# Replacements in a minibinder against a pentapeptide repeat-containing protein

The target was a pentapeptide repeat-containing protein from Alphaproteobacteria.

Target sequence: MTFPSLEADCSQCAALCCVLLPFDKSAAFAFDKAGGEPCQHLDACFGCRIHDQLSDRGFKGCVAFDCHGAGQRVVQDVFRGSTWREDPALMSRMSRAFHLMRRVHELLLLLREADGLPLSQAQREEHTALLKMLAPEAVWTEASLETFELSAVETDVRRFLSGLRDIIGA

Starting binder sequence: MSLIELFERIKDIYMAKVPNGTPEEKEEARKEIRDEFVKENPSLKEEIELMLKIIVLMDKIQQ

This is the structural model for those sequences.
Amino acid sequence: MTFPSLEADCSQCAALCCVLLPFDKSAAFAFDKAGGEPCQHLDACFGCRIHDQLSDRGFKGCVAFDCHGAGQRVVQDVFRGSTWREDPALMSRMSRAFHLMRRVHELLLLLREADGLPLSQAQREEHTALLKMLAPEAVWTEASLETFELSAVETDVRRFLSGLRDIIGA
Amino acid sequence: MSLIELFERIKDIYMAKVPNGTPEEKEEARKEIRDEFVKENPSLKEEIELMLKIIVLMDKIQQ
């Protein structure tokens, strides 16, 4: 079984969550921020100036967020290390890729959890087929993400997972 | 009670207990439900644990 890394490595990311995701002022975020707008606490090295104080300063939403490795995959694989800071025209393209990649990685996480269950032969075959679609051998590109039938595969994953109750009746 | 009937009962209780809970709250609910059902059905501990693994995963797809 060959799952890609689903662990966030923010040292390989351009703070995509801090830029692309909006904040709605709440118990989880101390101020409003538009999506696509860099957070005021973002430093020149893609770090958060208040990282060790996030909970205390009203940013429990940042502590709770996990992209499951989507961020570094977009930066390193899709954009080959180029970022919105060097080329602001990339912002909208990176935003699109990030949101698609997050959906891909969320499905991969669910499949990883299902991998540990006593799947039937048919269930194992379907699991393998879904994994191959969501973790292709070829590196993701903007073009391959855009043409990928993500909504259809997402539906197939949900159907596969809904059928797991059949393990109980076996 | 069949294993399917037990599964459906555990699923319904779990889904209703902390529908909008944090991951920590959901894990605590899972442990409480496991302990209660294992106490009532000690010979089915492994089956109950498997049922809960499936139920937790099903809950995640409804989020």

Every structure and binding outcome reported here came from computation rather than measurement.

## 1. E8D/Q63N

Per the model, E8D/Q63N probably raised affinity relative to the starting design. In the binder's first helix, Asp8 kept the salt bridge that the longer Glu8 had made with target Arg165, and binder Ile4 gained packing against that arginine. Neither Gln63 nor Asn63, at the binder's tip, made steady contact with the target. The two effects could not be separated, and both replacements were carried forward.

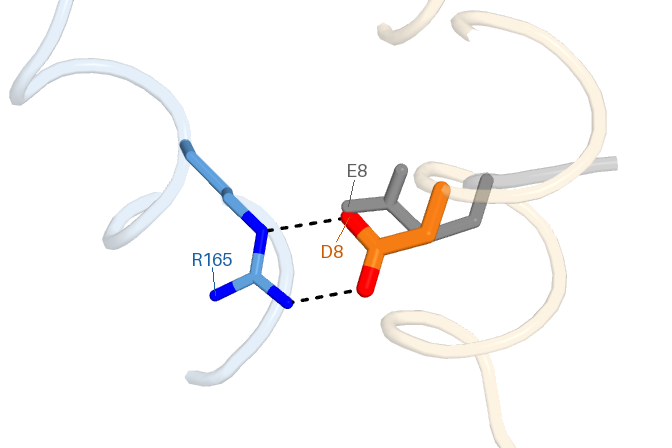
E8D beside target Arg165, with the old side chain in gray, the new one in orange and target residues in blue. Each close-up shows one of several predicted models, with close polar atoms joined by dashes; the text counts only contacts that most of the models share.

## 2. L3Y

The model indicated that L3Y weakened the interface compared with the best design so far. Leu3, in the first helix, only grazed target Ile168, and the larger tyrosine did the same. The contacts did not explain the decline, and Leu3 was retained.

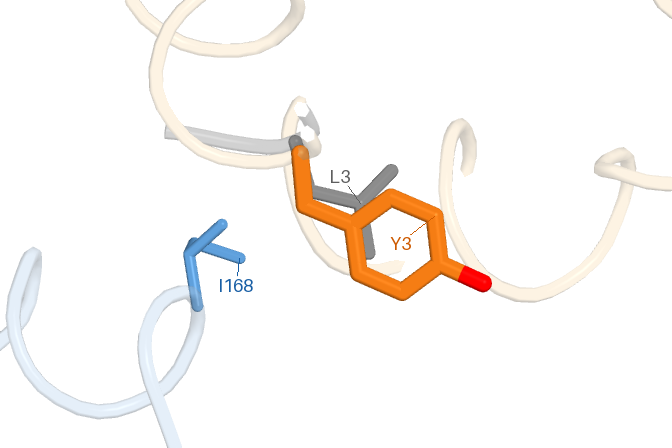
L3Y near target Ile168.

## 3. K53V

Carrying K53V, the binder was predicted to attach less firmly. Lys53, in the third helix, lay against target Leu117, as did the valine. The short, branched valine may have covered the leucine less well or suited the helix less than lysine. Lys53 stayed.

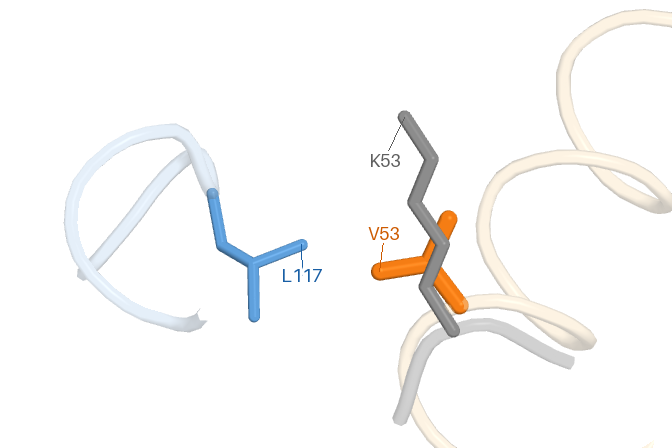
K53V and target Leu117.

## 4. Q62R

Under Q62R, the modelled interface became neither appreciably stronger nor weaker. At the end of the third helix, glutamine and arginine alike made only marginal contact with target Arg158. The added positive charge found no partner, and the replacement was not adopted.

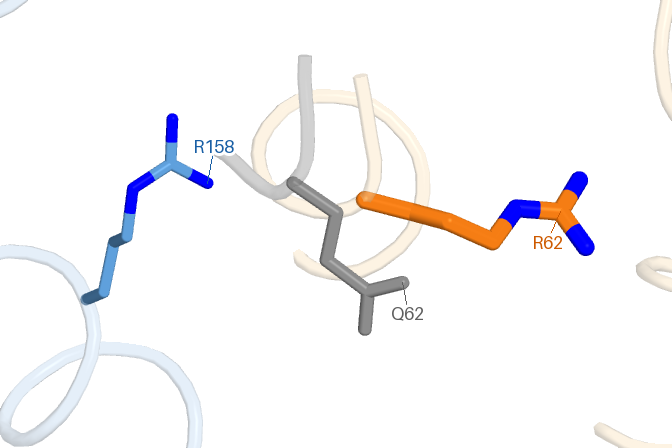
Q62R near target Arg158.

## 5. F7E

According to the model, F7E probably lowered affinity sharply. Phe7, in the first helix, had rested against target Arg165 and Ile168, whereas the mutant could not be placed reliably on the target. A carboxylate was presumably a poor substitute for a ring that could cover nonpolar parts of both residues. Phe7 was kept.

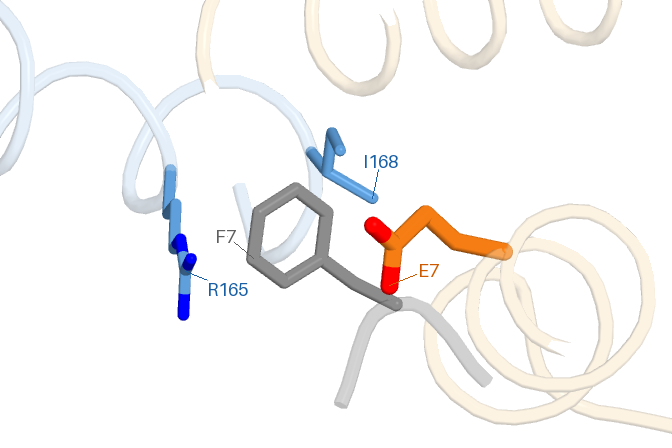
F7E with target Arg165 and Ile168.

## 6. L3W

The model suggested that L3W greatly weakened the interface. Tryptophan packed against target Ile168, which Leu3 had only brushed, but binder Ile4 lost its own contact with that residue. The bulky ring may have displaced a better-fitting neighbour. Like tyrosine, it was discarded.

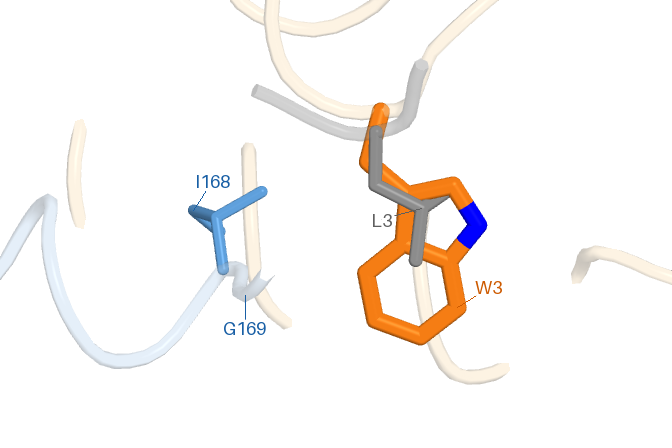
L3W with target Ile168 and Gly169.

## 7. L57E

With L57E, the binder was expected to attach far less firmly. Leu57, in the third helix, had been nestled among target Leu110, Glu113, Ala114 and Leu161, and the mutant had no dependable binding arrangement. Burying a negative charge in this largely hydrophobic site, next to another glutamate, was likely costly. Leu57 remained.

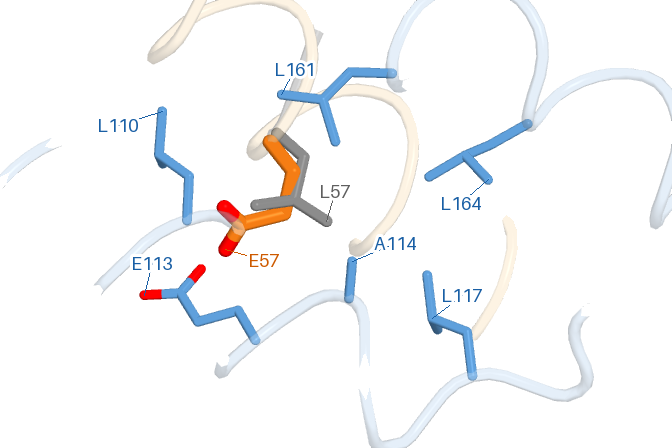
L57E, laid onto the earlier design's pose, with target Leu110, Glu113, Ala114, Leu117, Leu161 and Leu164.

## 8. I54M/L57V

Under I54M/L57V, the predicted interface became much weaker. Ile54, one helical turn from Leu57, had packed against target Leu164, Ile167 and Ile168. Both new side chains were hydrophobic, yet no well-defined complex emerged, suggesting that shape mattered in this region. This mutant alone could not show which replacement was responsible, and neither was kept.

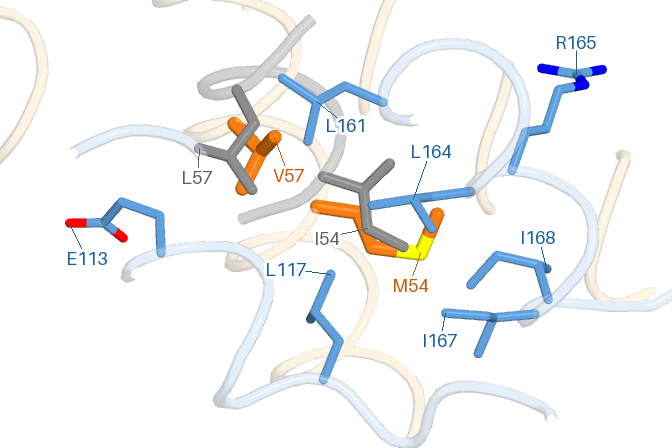
I54M/L57V with target Glu113, Leu117, Leu161, Leu164, Arg165, Ile167 and Ile168.

## 9. F7D

Per the model, F7D probably caused a large drop in affinity. Asp7 formed a salt bridge with target Arg165 and still touched target Ile168, but binder Asp8 lost its bridge and binder Ile4 lost both residues. Binder Lys11 also came close to the like-charged Arg165.

New packing of binder Ile54 on target Arg165 and binder Met58 on target Leu161 evidently did not compensate. Together with F7E, this suggested that the ring supported its neighbours' contacts in a way an acid could not. Phe7 stayed.

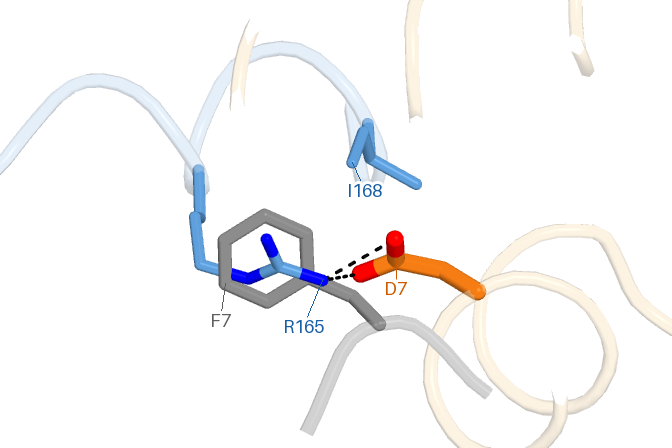
F7D with target Arg165 and Ile168.

## 10. I61L

The model indicated that I61L weakened the interface. Ile61, late in the third helix, packed against target Leu110, Arg158 and Leu161 and made a backbone hydrogen bond with Arg158. Leucine preserved all of this except the Leu110 contact. Moving the side-chain branch probably spoiled the fit on that side, and Ile61 was retained.

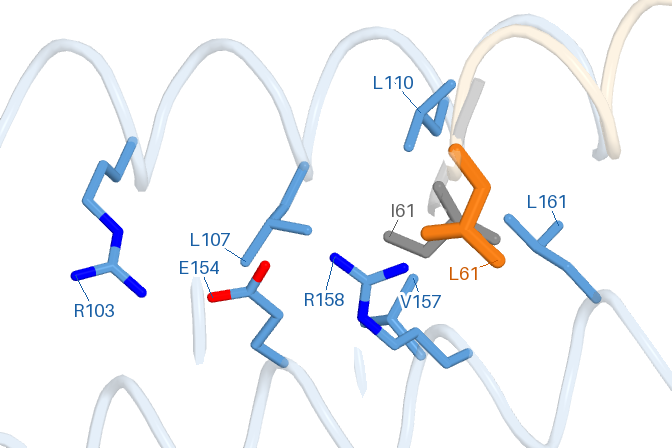
I61L with target Arg103, Leu107, Leu110, Glu154, Val157, Arg158 and Leu161.

## 11. K60R

Carrying K60R, the binder was predicted to attach about as firmly as the best design so far. Lys60, in the third helix, lay against target Leu110 and formed a salt bridge with target Glu113. Arginine kept only the packing, so the bridge may have contributed little. The replacement was not carried forward.

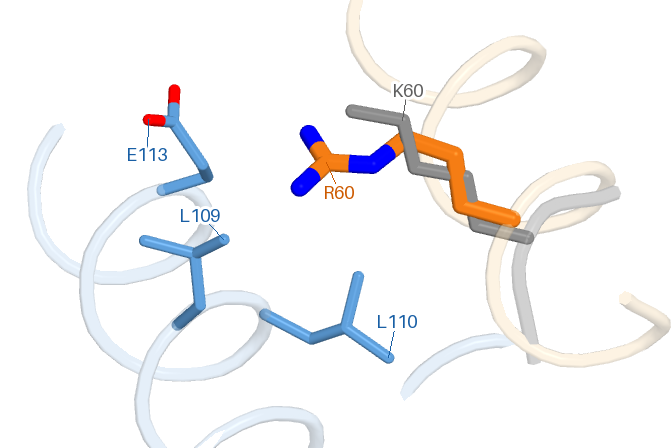
K60R with target Leu109, Leu110 and Glu113.

## 12. L57F

Under L57F, the computed interface became far weaker. Leucine had fitted among target Leu110, Glu113, Ala114 and Leu161, but phenylalanine left the binder's placement uncertain. The rigid ring was probably too large for the site, which, given L57E, appeared to select for both size and nonpolar character. Leu57 was kept.

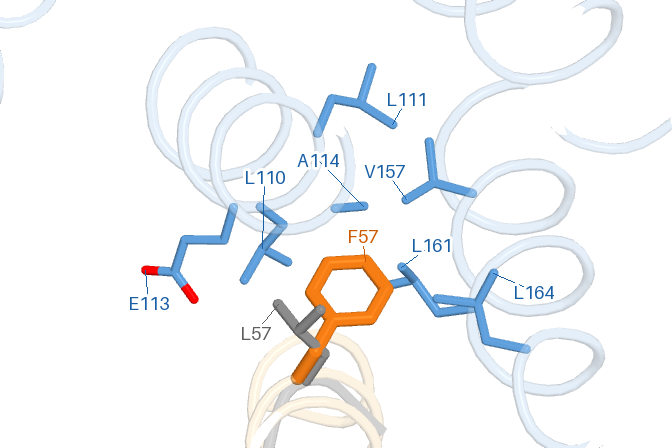
L57F, laid onto the earlier design's pose, with target Leu110, Leu111, Glu113, Ala114, Val157, Leu161 and Leu164.

## 13. I54M

By the model's estimate, I54M probably reduced affinity severely. No reliable complex was obtained, so this replacement alone reproduced the outcome of I54M/L57V, leaving the effect of L57V unknown. Compact, branched isoleucine presumably matched target Leu164, Ile167 and Ile168 better than long, flexible methionine. Ile54 remained.

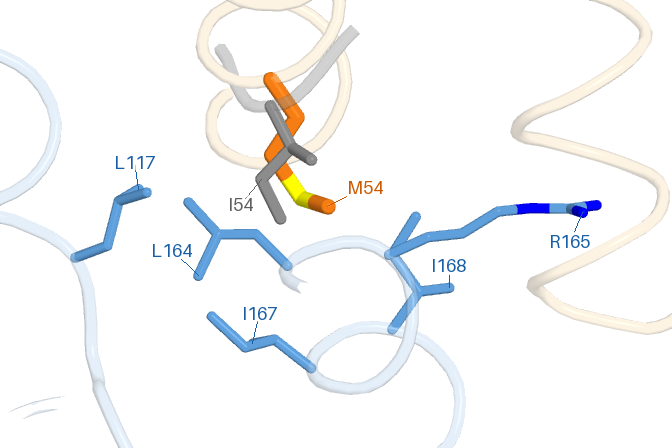
I54M with target Leu117, Leu164, Arg165, Ile167 and Ile168.

## 14. L3K

The model indicated that L3K strengthened the interface. Lysine, like leucine, only skimmed target Ile168, so the contacts offered no explanation. A flexible, water-compatible side chain may have suited this peripheral position better than leucine or either aromatic residue. L3K joined E8D/Q63N in the best design so far.

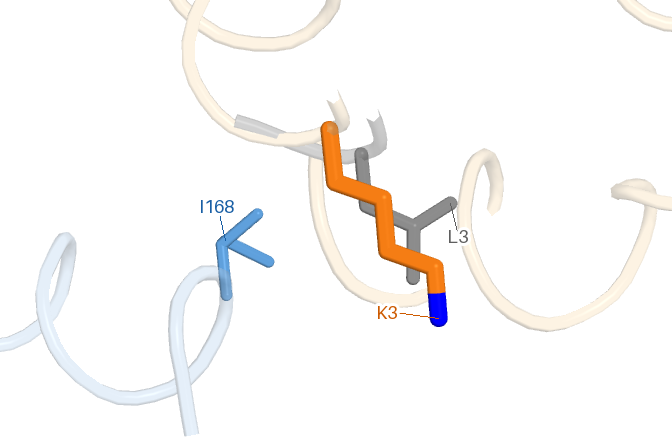
L3K near target Ile168.

## 15. M58W

With M58W, the binder was expected to attach less firmly. Met58, in the third helix, packed against target Leu161 and Ser162. Tryptophan kept the Ser162 contact, reached target Arg165 and hydrogen-bonded to the Leu161 backbone. However, neither it nor binder Leu57 now packed against Leu161, a loss that may have outweighed the gains. Met58 stayed.

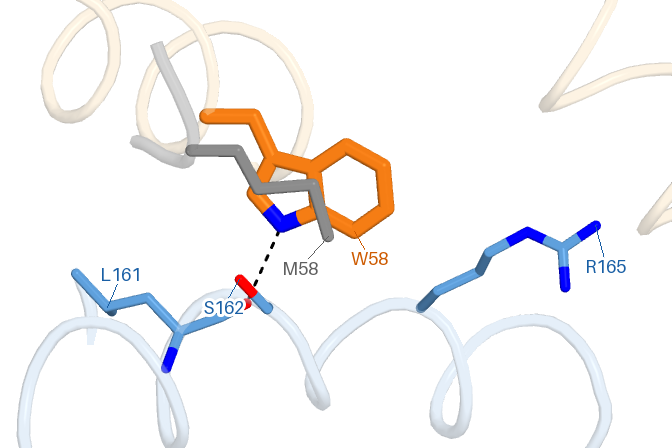
M58W with target Leu161, Ser162 and Arg165.

## 16. D8R

Under D8R, the predicted interface became much weaker. The salt bridge from Asp8 to target Arg165 disappeared, and Arg8 found no lasting contact. Binder Ile4 also lost target Arg165 and Ile168, and binder Met58 lost target Ser162. Exchanging attraction for repulsion at Arg165 probably loosened the surrounding packing. Asp8 was retained.

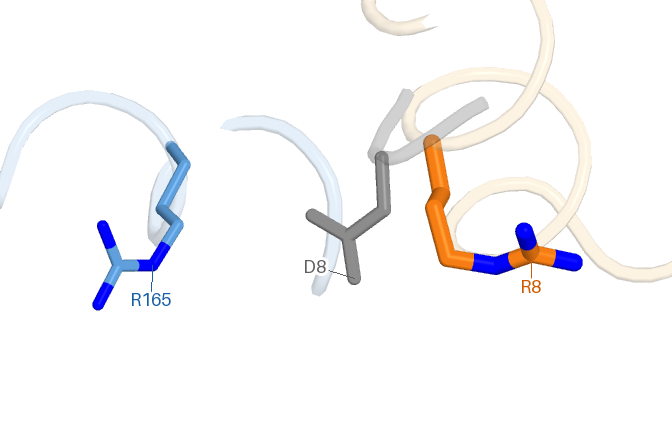
D8R and target Arg165.

## 17. Q62D

Per the model, Q62D probably boosted affinity. Where Gln62 had scarcely reached target Arg158, aspartate formed a salt bridge with it, despite lying near the like-charged target Glu154. Binder Ile61 also gained packing against target Leu107 and Val157 and a backbone hydrogen bond with target Arg103. The charge pair, unavailable to glutamine or arginine, may have seated the end of the helix more closely. Q62D was carried forward.

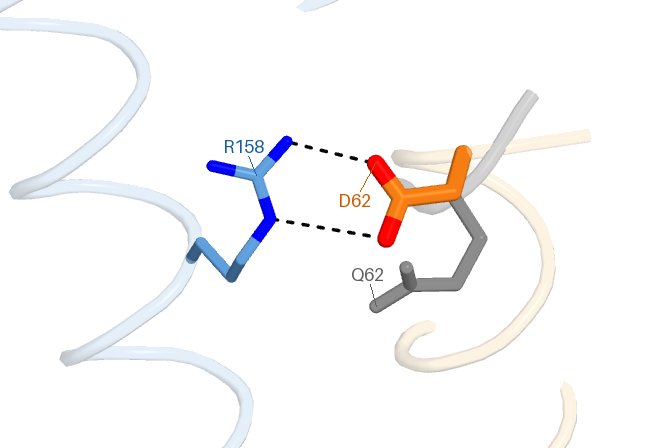
Q62D and target Arg158.

## 18. K53R/L57N

The model suggested that K53R/L57N greatly weakened the interface. Lys53 had lain against target Leu117, and Leu57 among target Leu110, Glu113, Ala114 and Leu161, but the mutant gave no trustworthy binding arrangement. A polar asparagine in the hydrophobic site was a plausible cause, although neither replacement was tested alone. Both were discarded.

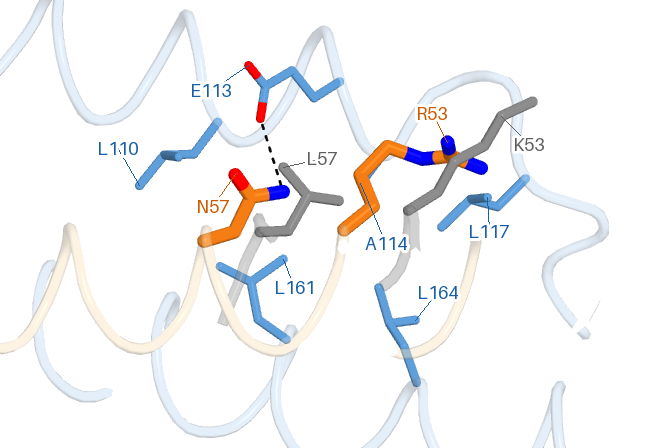
K53R/L57N with target Leu110, Glu113, Ala114, Leu117, Leu161 and Leu164.

## Final design

The best design overall came from mutant 17 and carried L3K/E8D/Q62D/Q63N. It was predicted to bind far better than the starting design, and its interface was modelled with confidence.

Final binder sequence: MSKIELFDRIKDIYMAKVPNGTPEEKEEARKEIRDEFVKENPSLKEEIELMLKIIVLMDKIDN

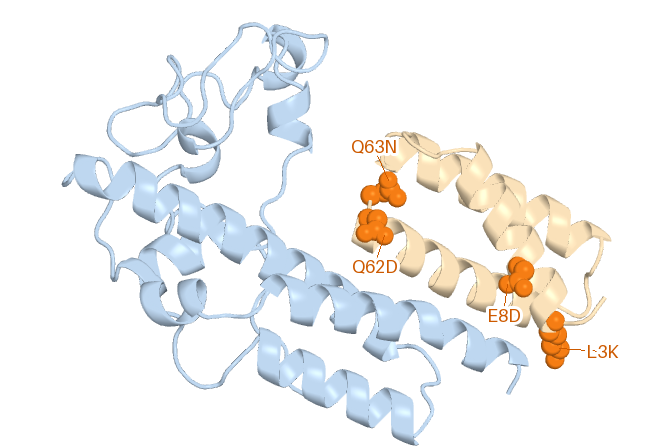
The final complex, with the target in pale blue, the binder in pale orange and side chains that differ from the start as orange spheres.

## What the predictions favored

The predictions favored closely fitted hydrophobic side chains along the binder's third helix: Ile54 against target Leu164, Ile167 and Ile168, Leu57 against target Leu110, Ala114 and Leu161, and Ile61 against target Leu107, Leu110, Val157 and Leu161. Binder Met58 added packing on target Leu161 and Ser162. In the first helix, Phe7 and Ile4 covered target Arg165 and Ile168. Binder Leu50 and Met51 also contacted Ile168, although they, like Ile4, were never varied.

Around this core, the model favored acidic side chains facing the target's arginines, with binder Asp8 at Arg165 and binder Asp62 at Arg158. It preferred lysine to the alternatives tried at binder position 3 and to valine at 53, while lysine and arginine served about equally at 60.

The predictions argued against acids at binder positions 7 and 57, a positive charge at 8, and bulky rings at 3, 57 and 58. Even the conservative replacements I54M and I61L lowered predicted binding, so this target appeared to require the shape of each core side chain to be preserved along with its hydrophobicity.